The target was a DUF4440 domain-containing protein from Halalkalibacillus sediminis: MEQYFQAWNTSLISKNGDGIRNFMSRDFVGYWAHSKTKQPDPYFFDYDLEAVLKQMDDAEKSFETTSVAKRDGDQQMTILGRETNMIAGKPYRAQCMFVWKNEHGKWKLLREYIELEG

The starting nanobody, numbered sequentially along its chain, was: QVQLVESGGGLVQAGGSLRLSCAASRRTYLILIMAWFRQAPGKEREFVAKISVLSGITTYGDSVKGRFTISRDKGKNTVYLQMDSLKPEDTAVYYCAANDPTSLYVGVEEVNYWGQGTQVTVSS

This is the structural model for those sequences.
């Protein structure tokens, strides 16, 4: 998780998403939602990450892990936590779930669910 | 605090084409949906098209399907509406719309941010 969020913070400056995409499984599925969202749309490996980086200009991302569950002989991890995006001095917080899978000796992000608080 | 600026409206003859554009100019956490609506005089505001920022999936109103195309530039927060085979009944003020994660639907009451609108007039 730490290297993934470091890649996000580097990419928020450069506006180049390659460092983030390198962590992603080709089978990646993500959801960006709010507590009031009934049915969020999925996004996939090739989603428009550069558009997200441009929208979140002058942002700093941090993450606080609340639980970790290992499964499949320690080849998968589910991580729950709270993400904070500081944008122009204002915090935006989300409840998050991340699923990581060991793919051929490399840890890849398989799933993310990001639920904006509020 | 999101400002949407439309451009490209004008007068065109029936059967002609016109391209509208809309740029989001204010920083925010995340815009997930961009859309176009229109309102003819004396009518309610009507959904035209939407596009998902992350996936590029598009949806169209029945009256414009096959004639209008919504698109966007990858890596940018600009949306376009290509309007082909225009008819006099397409005459309206066209509004850009945008939603953050609190609304993934494009009912008029569910739109988070509206532009000021651009006039499109189709003469016969």
């Amino acid at each position: 998780m730490e290297q993934y969020f470091q890649a996000w913070n580097t990419s928020l400056i450069s506006k180049n998403g390659d460092g983030i995409r390198n962590f992603m499984s080709r089978d990646f599925v993500g959801y960006w939602a709010h507590s009031k969202t009934k049915q969020p749309d999925p996004y996939f490996f090739d989603y428009d990450l550069e558009a997200v980086l441009k929208q979140m200009d002058d942002a700093e991302k941090s993450f606080e892990t609340t639980s970790v569950a290992k499964r499949d002989g320690d080849q998968q991890m589910t991580i729950l936590g709270r993400e904070t995006n500081m944008i122009a001095g204002k915090p935006y917080r989300a409840q998050c779930m991340f699923v990581w899978k060991n793919e051929h000796g490399k840890w890849k992000l398989l799933r993310e669910y990001i639920e904006l608080e509020g | 605090q999101v400002q949407l600026v439309e451009s490209g409206g004008g007068l065109v003859q029936a059967g002609g084409s016109l391209r509208l554009s809309c740029a989001a100019s204010r920083r925010t956490y995340l815009i997930l949906i961009m859309a176009w609506f229109r309102q003819a005089p004396g009518k309610e505001r009507e959904f035209v098209a939407k596009i998902s920022v992350l996936s590029g999936i598009t949806t169209y109103g029945d009256s414009v399907k096959g004639r209008f195309t919504i698109s966007r530039d990858k890596g940018k927060n600009t949306v376009y509406l290509q309007m082909d085979s225009l008819k006099p009944e397409d005459t309206a003020v066209y509004y850009c719309a945008a939603n953050d994660p609190t609304s993934l639907y494009v009912g008029v009451e569910e739109v988070n941010y509206w532009g000021q609108g651009t006039q499109v007039t189709v003469s016969s």

Every structure and outcome here came from prediction, and nothing was measured.

The first design combined Y29G, L54G and P101F, and it scored below the starting nanobody. In CDR1, Tyr29 had nestled among the target's Trp32, Met56, Asn85, Ile87, Tyr92 and Leu116, while Leu54 in CDR2 had rested on the target's Trp32, Tyr43 and Tyr47. The variant could not be placed reliably. The glycines presumably emptied both patches, though the CDR3 phenylalanine may have shared the blame.

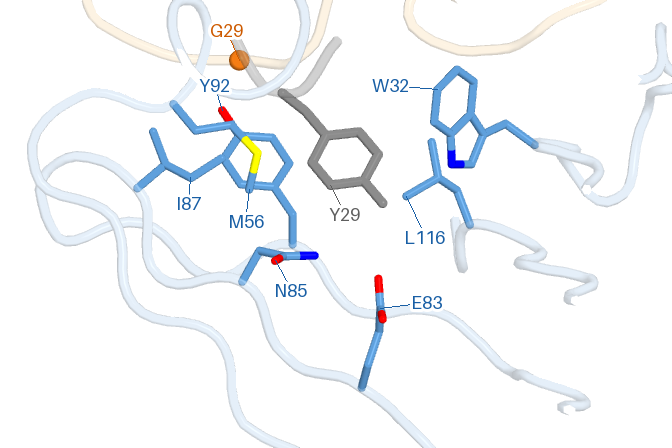
Y29G is shown near Trp32, Met56 and Tyr92, with the old side chain gray, the new one orange and target residues blue. In every panel, a dashed line is a polar contact in that particular model; the discussion ignores those that don't recur across predictions.

Next came R27I, P101V and L104R, which together were predicted to strengthen binding and became the incumbent, the best design so far. In CDR1, position 27 moved its contact from the target's Asp57 to Gln55. In CDR3, Val101 kept proline's contact with target Ala33 but lost a backbone hydrogen bond to Thr37. Arg104 only grazed target Lys36, where leucine had lain against Thr37 and Pro40. These contacts offered no clear explanation for the gain.

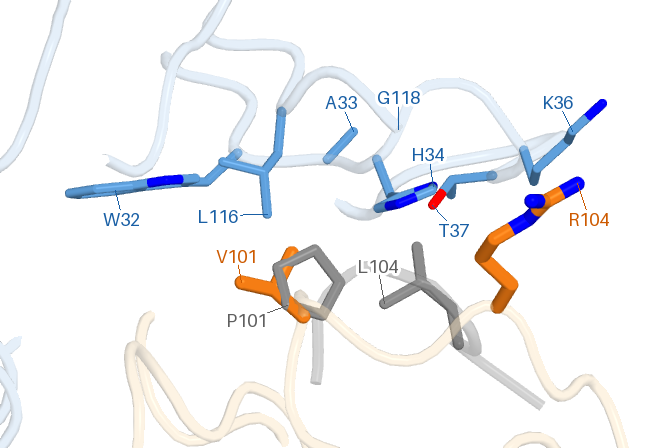
P101V and L104R appear beside the target's Ala33, Lys36 and Thr37.

With I27R, T102S and R104F, the predicted effect was strongly negative. The restored Arg27 gave up isoleucine's contact with target Gln55, and Phe104 found no lasting partner. Ser102 traded threonine's packing against the target's Tyr92 and Leu116 for hydrogen bonds to the backbone of Trp32 and Asp41. New hydrogen bonds, then, did not guarantee a better design.

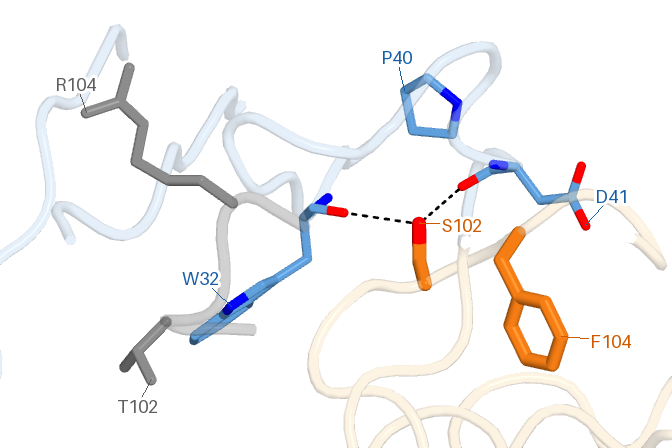
T102S and R104F are shown with target Trp32, Pro40 and Asp41, the old binder overlaid on the new pose.

The design carrying L30P, L32V and L54Y came out far behind in the prediction. Leu30 had lain against the target's Trp32, Val52 and Gln55, Leu32 had brushed Trp32, and Leu54 had occupied the aromatic patch around Tyr43. No dependable pose emerged. Proline may have distorted CDR1, or tyrosine may have been too large for position 54.

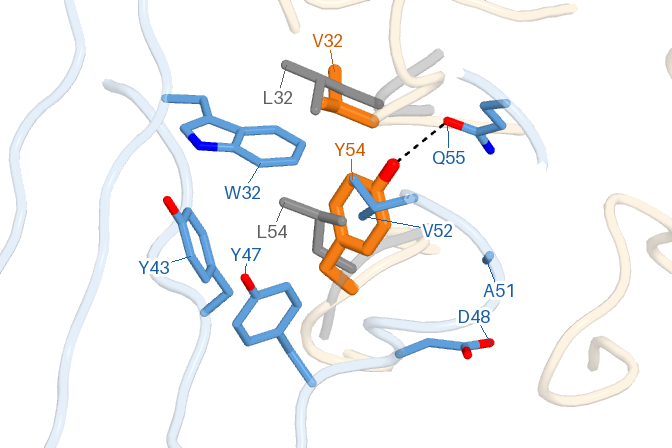
L54Y and L32V are drawn with the target's Trp32, Tyr43 and Tyr47.

I33L, T102S and S103T scored above the incumbent, and all three were carried forward. Ser102 left the target's Tyr92 and Leu116 for Asp41, making hydrogen bonds that included a backbone pairing. Thr103 made only glancing contacts, and position 33 stayed off the interface. Elsewhere, the binder's Lys50 gained a salt bridge to target Asp41, and Ser55 bonded to the backbone of target Pro42. This polar network plausibly helped, although T102S had also appeared in a losing design, so it could not take the credit alone.

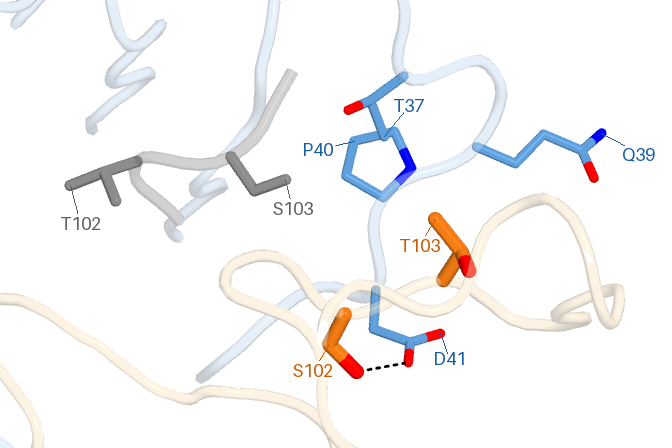
T102S and S103T appear with target Thr37, Gln39, Pro40 and Asp41, the old binder overlaid on the new pose.

Y29F, L30F and R104S were predicted to weaken binding. Lacking tyrosine's hydroxyl, Phe29 lost the hydrogen bond to target Asn85, and it no longer reached Met56. Phe30 let go of target Gln55, while position 104 swapped a backbone bond to target Asp41 for a bond to Gln39. The thinner CDR1 contact was a possible cause.

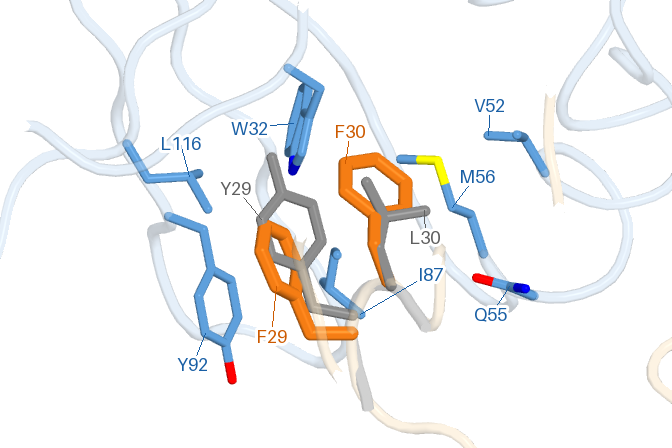
Y29F and L30F are shown among the target's Trp32, Val52, Met56 and Tyr92.

The single mutation V101P came out behind in the prediction. Valine had by now spread across the target's Trp32, Ala33 and His34, whereas proline offered just a backbone hydrogen bond to Thr37. The binder's Tyr29 and Leu30 also lost some packing, suggesting that valine helped seat more than its own loop.

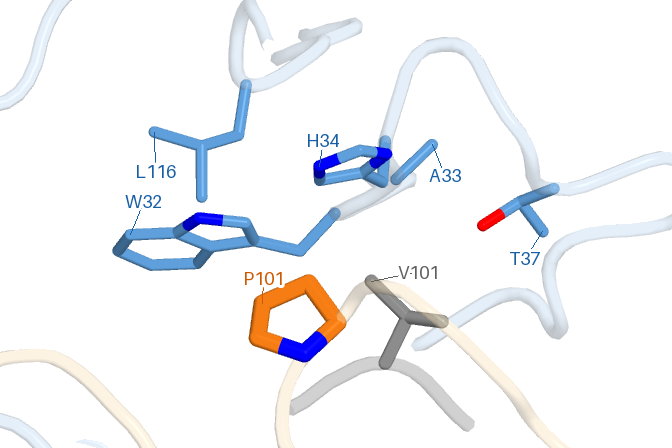
V101P is seen beside the target's Trp32, Ala33, His34 and Thr37.

L54R, on its own, was predicted to be strongly deleterious. Leucine had leaned on the target's Tyr43 and Tyr47 while its backbone paired with that of Asp48. With arginine, the model found no convincing arrangement. A long, charged side chain probably suited this aromatic patch poorly.

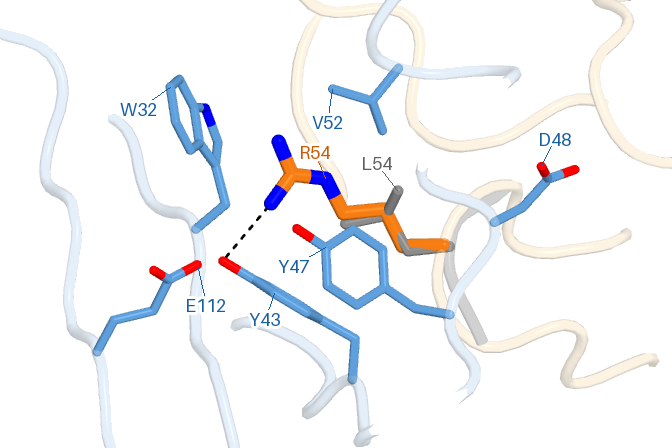
L54R is drawn with the target's Tyr43, Tyr47 and Asp48.

A design with Y29F, L30Y and S55Y scored far below the incumbent. Tyr30 reached beyond leucine's partners to the target's Trp8 and Lys61, and Tyr55 replaced serine's bond to target Pro42 with bonds to Asp46 and the Phe44 backbone. But Phe29 lost the target's Met56, Asn85 and Ile87, and the binder's Lys50 lost its salt bridge. The larger rings may have bought their contacts by displacing more useful ones.

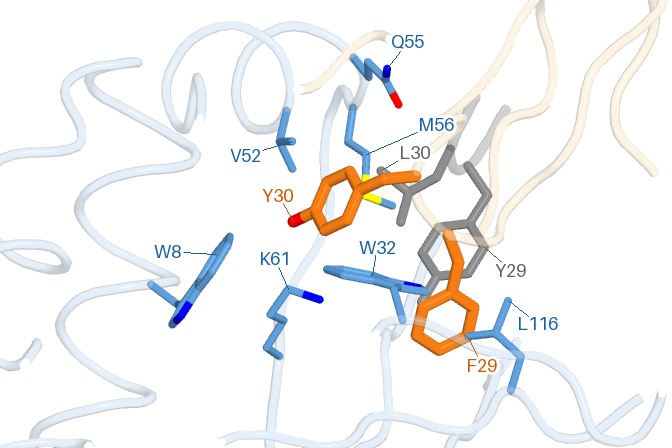
Y29F and L30Y appear with the target's Trp8, Trp32, Met56 and Lys61.

For I31P in CDR1, the predicted effect was sharply negative. Ile31 had held the target's Gln55 through a backbone hydrogen bond, and the variant yielded no trustworthy pose. Proline lacks an amide hydrogen and restricts the backbone, so it may have broken that bond or bent the loop.

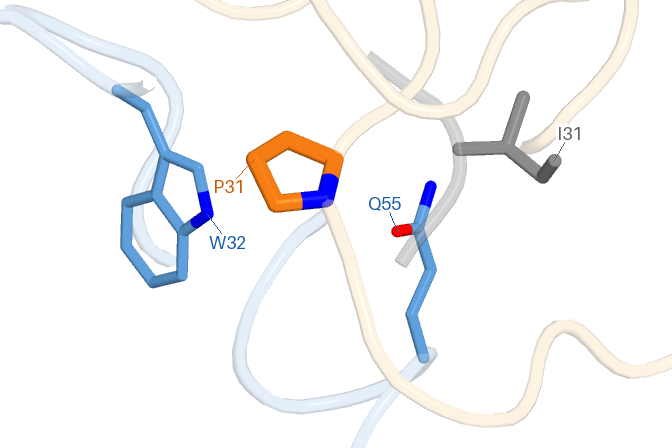
I31P is shown near target Trp32 and Gln55, the variant overlaid on the earlier design's pose.

T28I, L30R and D100L were predicted to be roughly neutral, and the incumbent stayed. Position 28 remained on the fringe, and Arg30 kept only target Trp32 among leucine's partners. In CDR3, Leu100 exchanged aspartate's hydrogen bond to target His34 for nonpolar contact with Leu116. Gains and losses may have cancelled, so no single mutation was shown to be harmless.

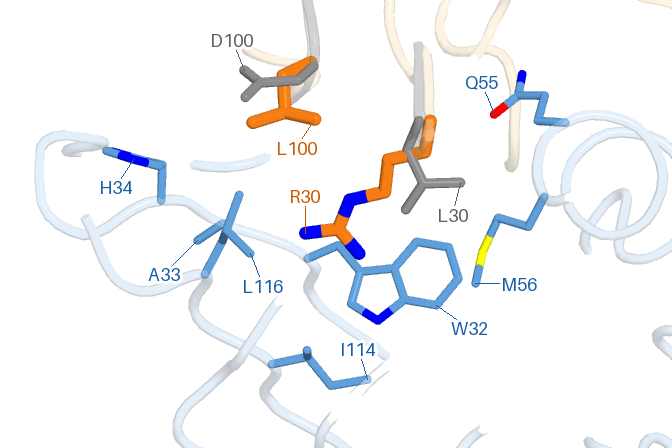
L30R and D100L are drawn with the target's Trp32, His34 and Leu116.

The combination of I31Q, L32I and I57V scored below the incumbent. Gln31 preserved the backbone bond to target Gln55, and Ile32 still met target Trp32. The shorter Val57 in CDR2, however, no longer reached the target's Asp41 and Pro42, and the binder's Ser55 lost its hydrogen bond. That pointed toward position 57 without isolating it.

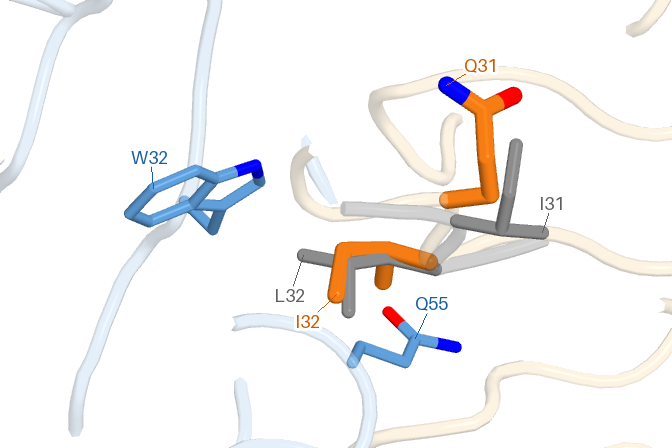
L32I and I31Q appear beside the target's Trp32 and Gln55.

Y29R, L32F and R104Y were predicted to be deleterious. Of tyrosine's many target partners, Arg29 retained only Tyr92. Phe32 added target Val52, and Tyr104 shifted its backbone bond from target Asp41 to Gln39. Those contacts apparently could not make up for taking the ring at position 29 out of a largely nonpolar pocket.

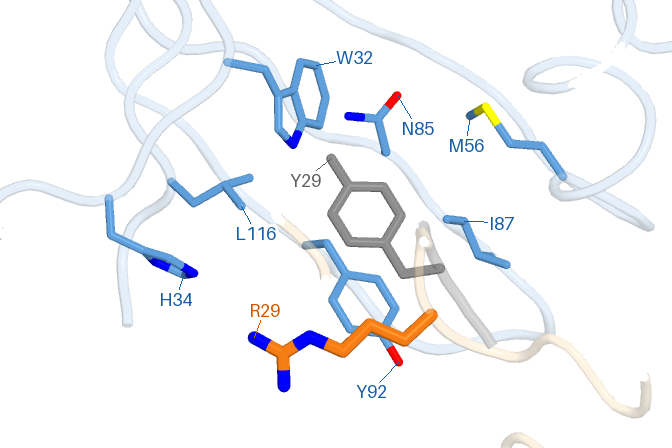
Y29R is shown among the target's Met56, Asn85, Ile87 and Tyr92.

T103N came out about level in the prediction and was not kept. Where threonine had skimmed the target loop, asparagine rested on its Thr37 and bonded to the backbone of its Gln39. Perhaps the added contacts only repaid the cost of taking a polar group out of water.

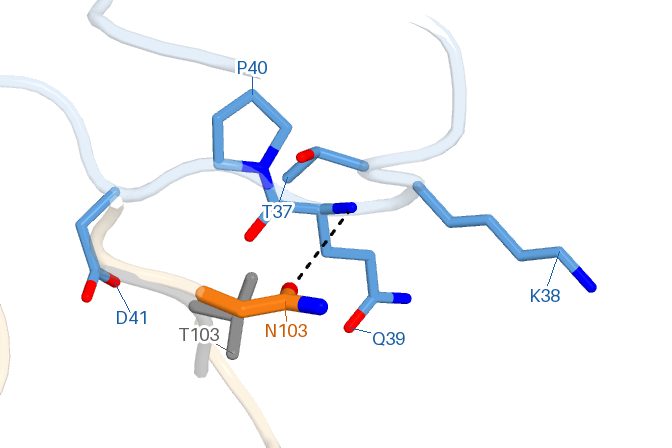
T103N is seen along the target loop from Thr37 to Asp41.

I27R, S102T and R104L were predicted to weaken binding greatly. Arg27 again lost target Gln55. Thr102 moved its backbone pairing from target Asp41 to Trp32, and although Leu104 added contacts with target Gln39, the binder's Ser55 and Ile57 both lost hold of target Pro42. Both designs that restored Arg27 had fallen far behind, but both also altered positions 102 and 104, leaving the cause unresolved.

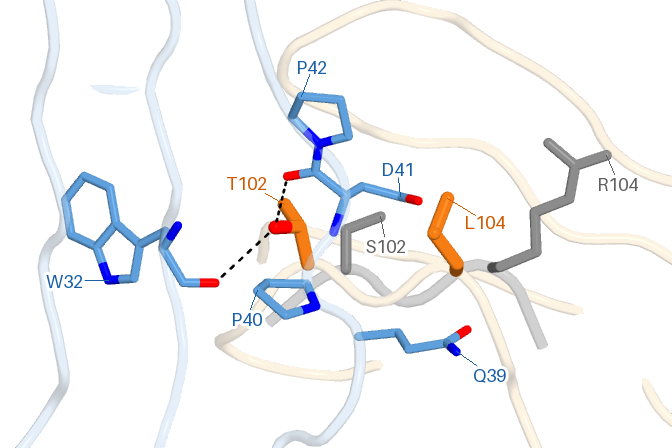
S102T and R104L are drawn with the target's Trp32, Gln39, Asp41 and Pro42.

L30I came out ahead in the prediction and became the incumbent. Isoleucine kept leucine's contacts with the target's Trp32 and Met56, released Val52 and Gln55, and picked up Leu116. Because the two side chains are isomers, the gain probably reflected shape, with branching nearer the backbone fitting this nonpolar surface better.

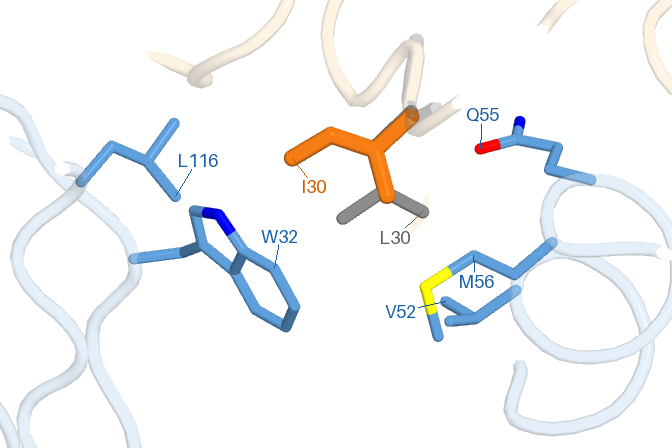
L30I appears among the target's Trp32, Val52, Gln55, Met56 and Leu116.

With Y29E, L54I and D100F, the design scored far below the new incumbent. Ile54 preserved leucine's contacts, but Glu29 touched only Tyr92 in the target pocket. Phe100 lost aspartate's bond to target His34, and a salt bridge from Arg104 to target Asp41 disappeared. A carboxylate is costly to bury, which made position 29 a likely contributor.

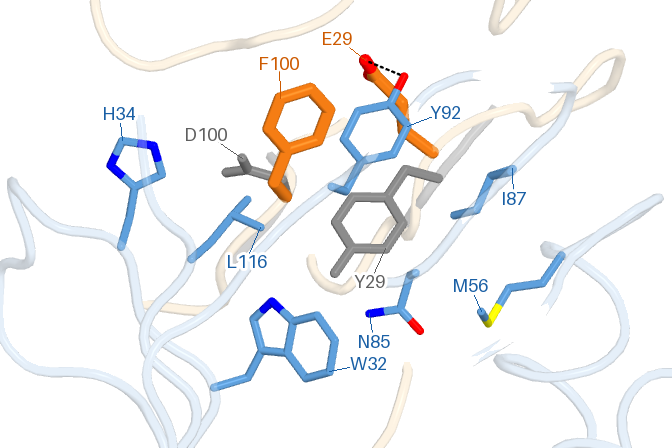
Y29E and D100F are shown with the target's Trp32, His34, Tyr92 and Leu116.

S55W had a large negative predicted effect. Serine had sat against the target's Tyr43 while bonding to the Pro42 backbone, and the tryptophan variant could not be positioned with any certainty. Like the earlier design with tyrosine here, it suggested that a large ring was hard to accommodate.

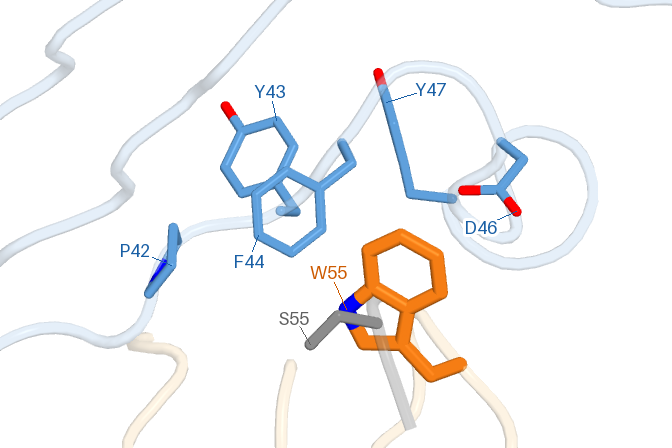
S55W is drawn beside the target's Pro42, Tyr43, Phe44, Asp46 and Tyr47.

The best design overall was therefore the one that introduced L30I, on top of R27I, I33L, P101V, T102S, S103T and L104R. It scored far above the start, with a confidently predicted interface, and its sequence was: QVQLVESGGGLVQAGGSLRLSCAASRITYIILLMAWFRQAPGKEREFVAKISVLSGITTYGDSVKGRFTISRDKGKNTVYLQMDSLKPEDTAVYYCAANDVSTRYVGVEEVNYWGQGTQVTVSS

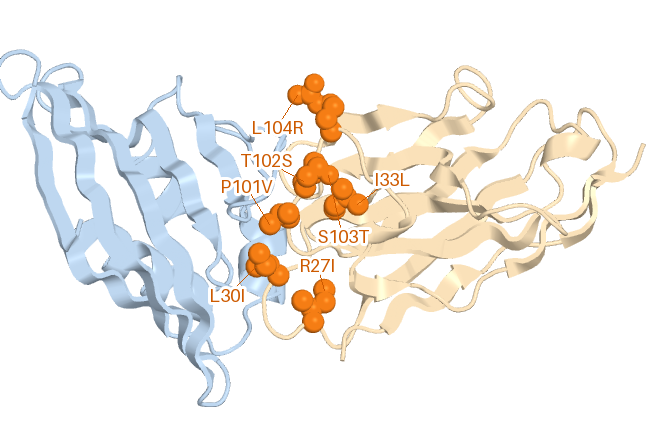
The final complex is shown with the target pale blue, the binder pale orange and side chains that differ from the start as orange spheres.

So what did this target want from a binder? In CDR1, the predictions favored tyrosine at 29 in the pocket around the target's Ile87 and Tyr92, isoleucine at 30 against target Trp32, Met56 and Leu116, and a backbone at 31 able to bond to target Gln55. In CDR2, they favored leucine at 54 on the target's Tyr43 and Tyr47, with a small polar serine at 55. In CDR3, valine was preferred to proline at 101. The best design also surrounded target Asp41 with Lys50, Ile57, Ser102 and Arg104, and set Ile27 against target Gln55, although none of these was tested alone. The predictions argued against proline at 31, arginine at 54 and bulky rings at 55, and every design that replaced Tyr29, always alongside other mutations, came out behind.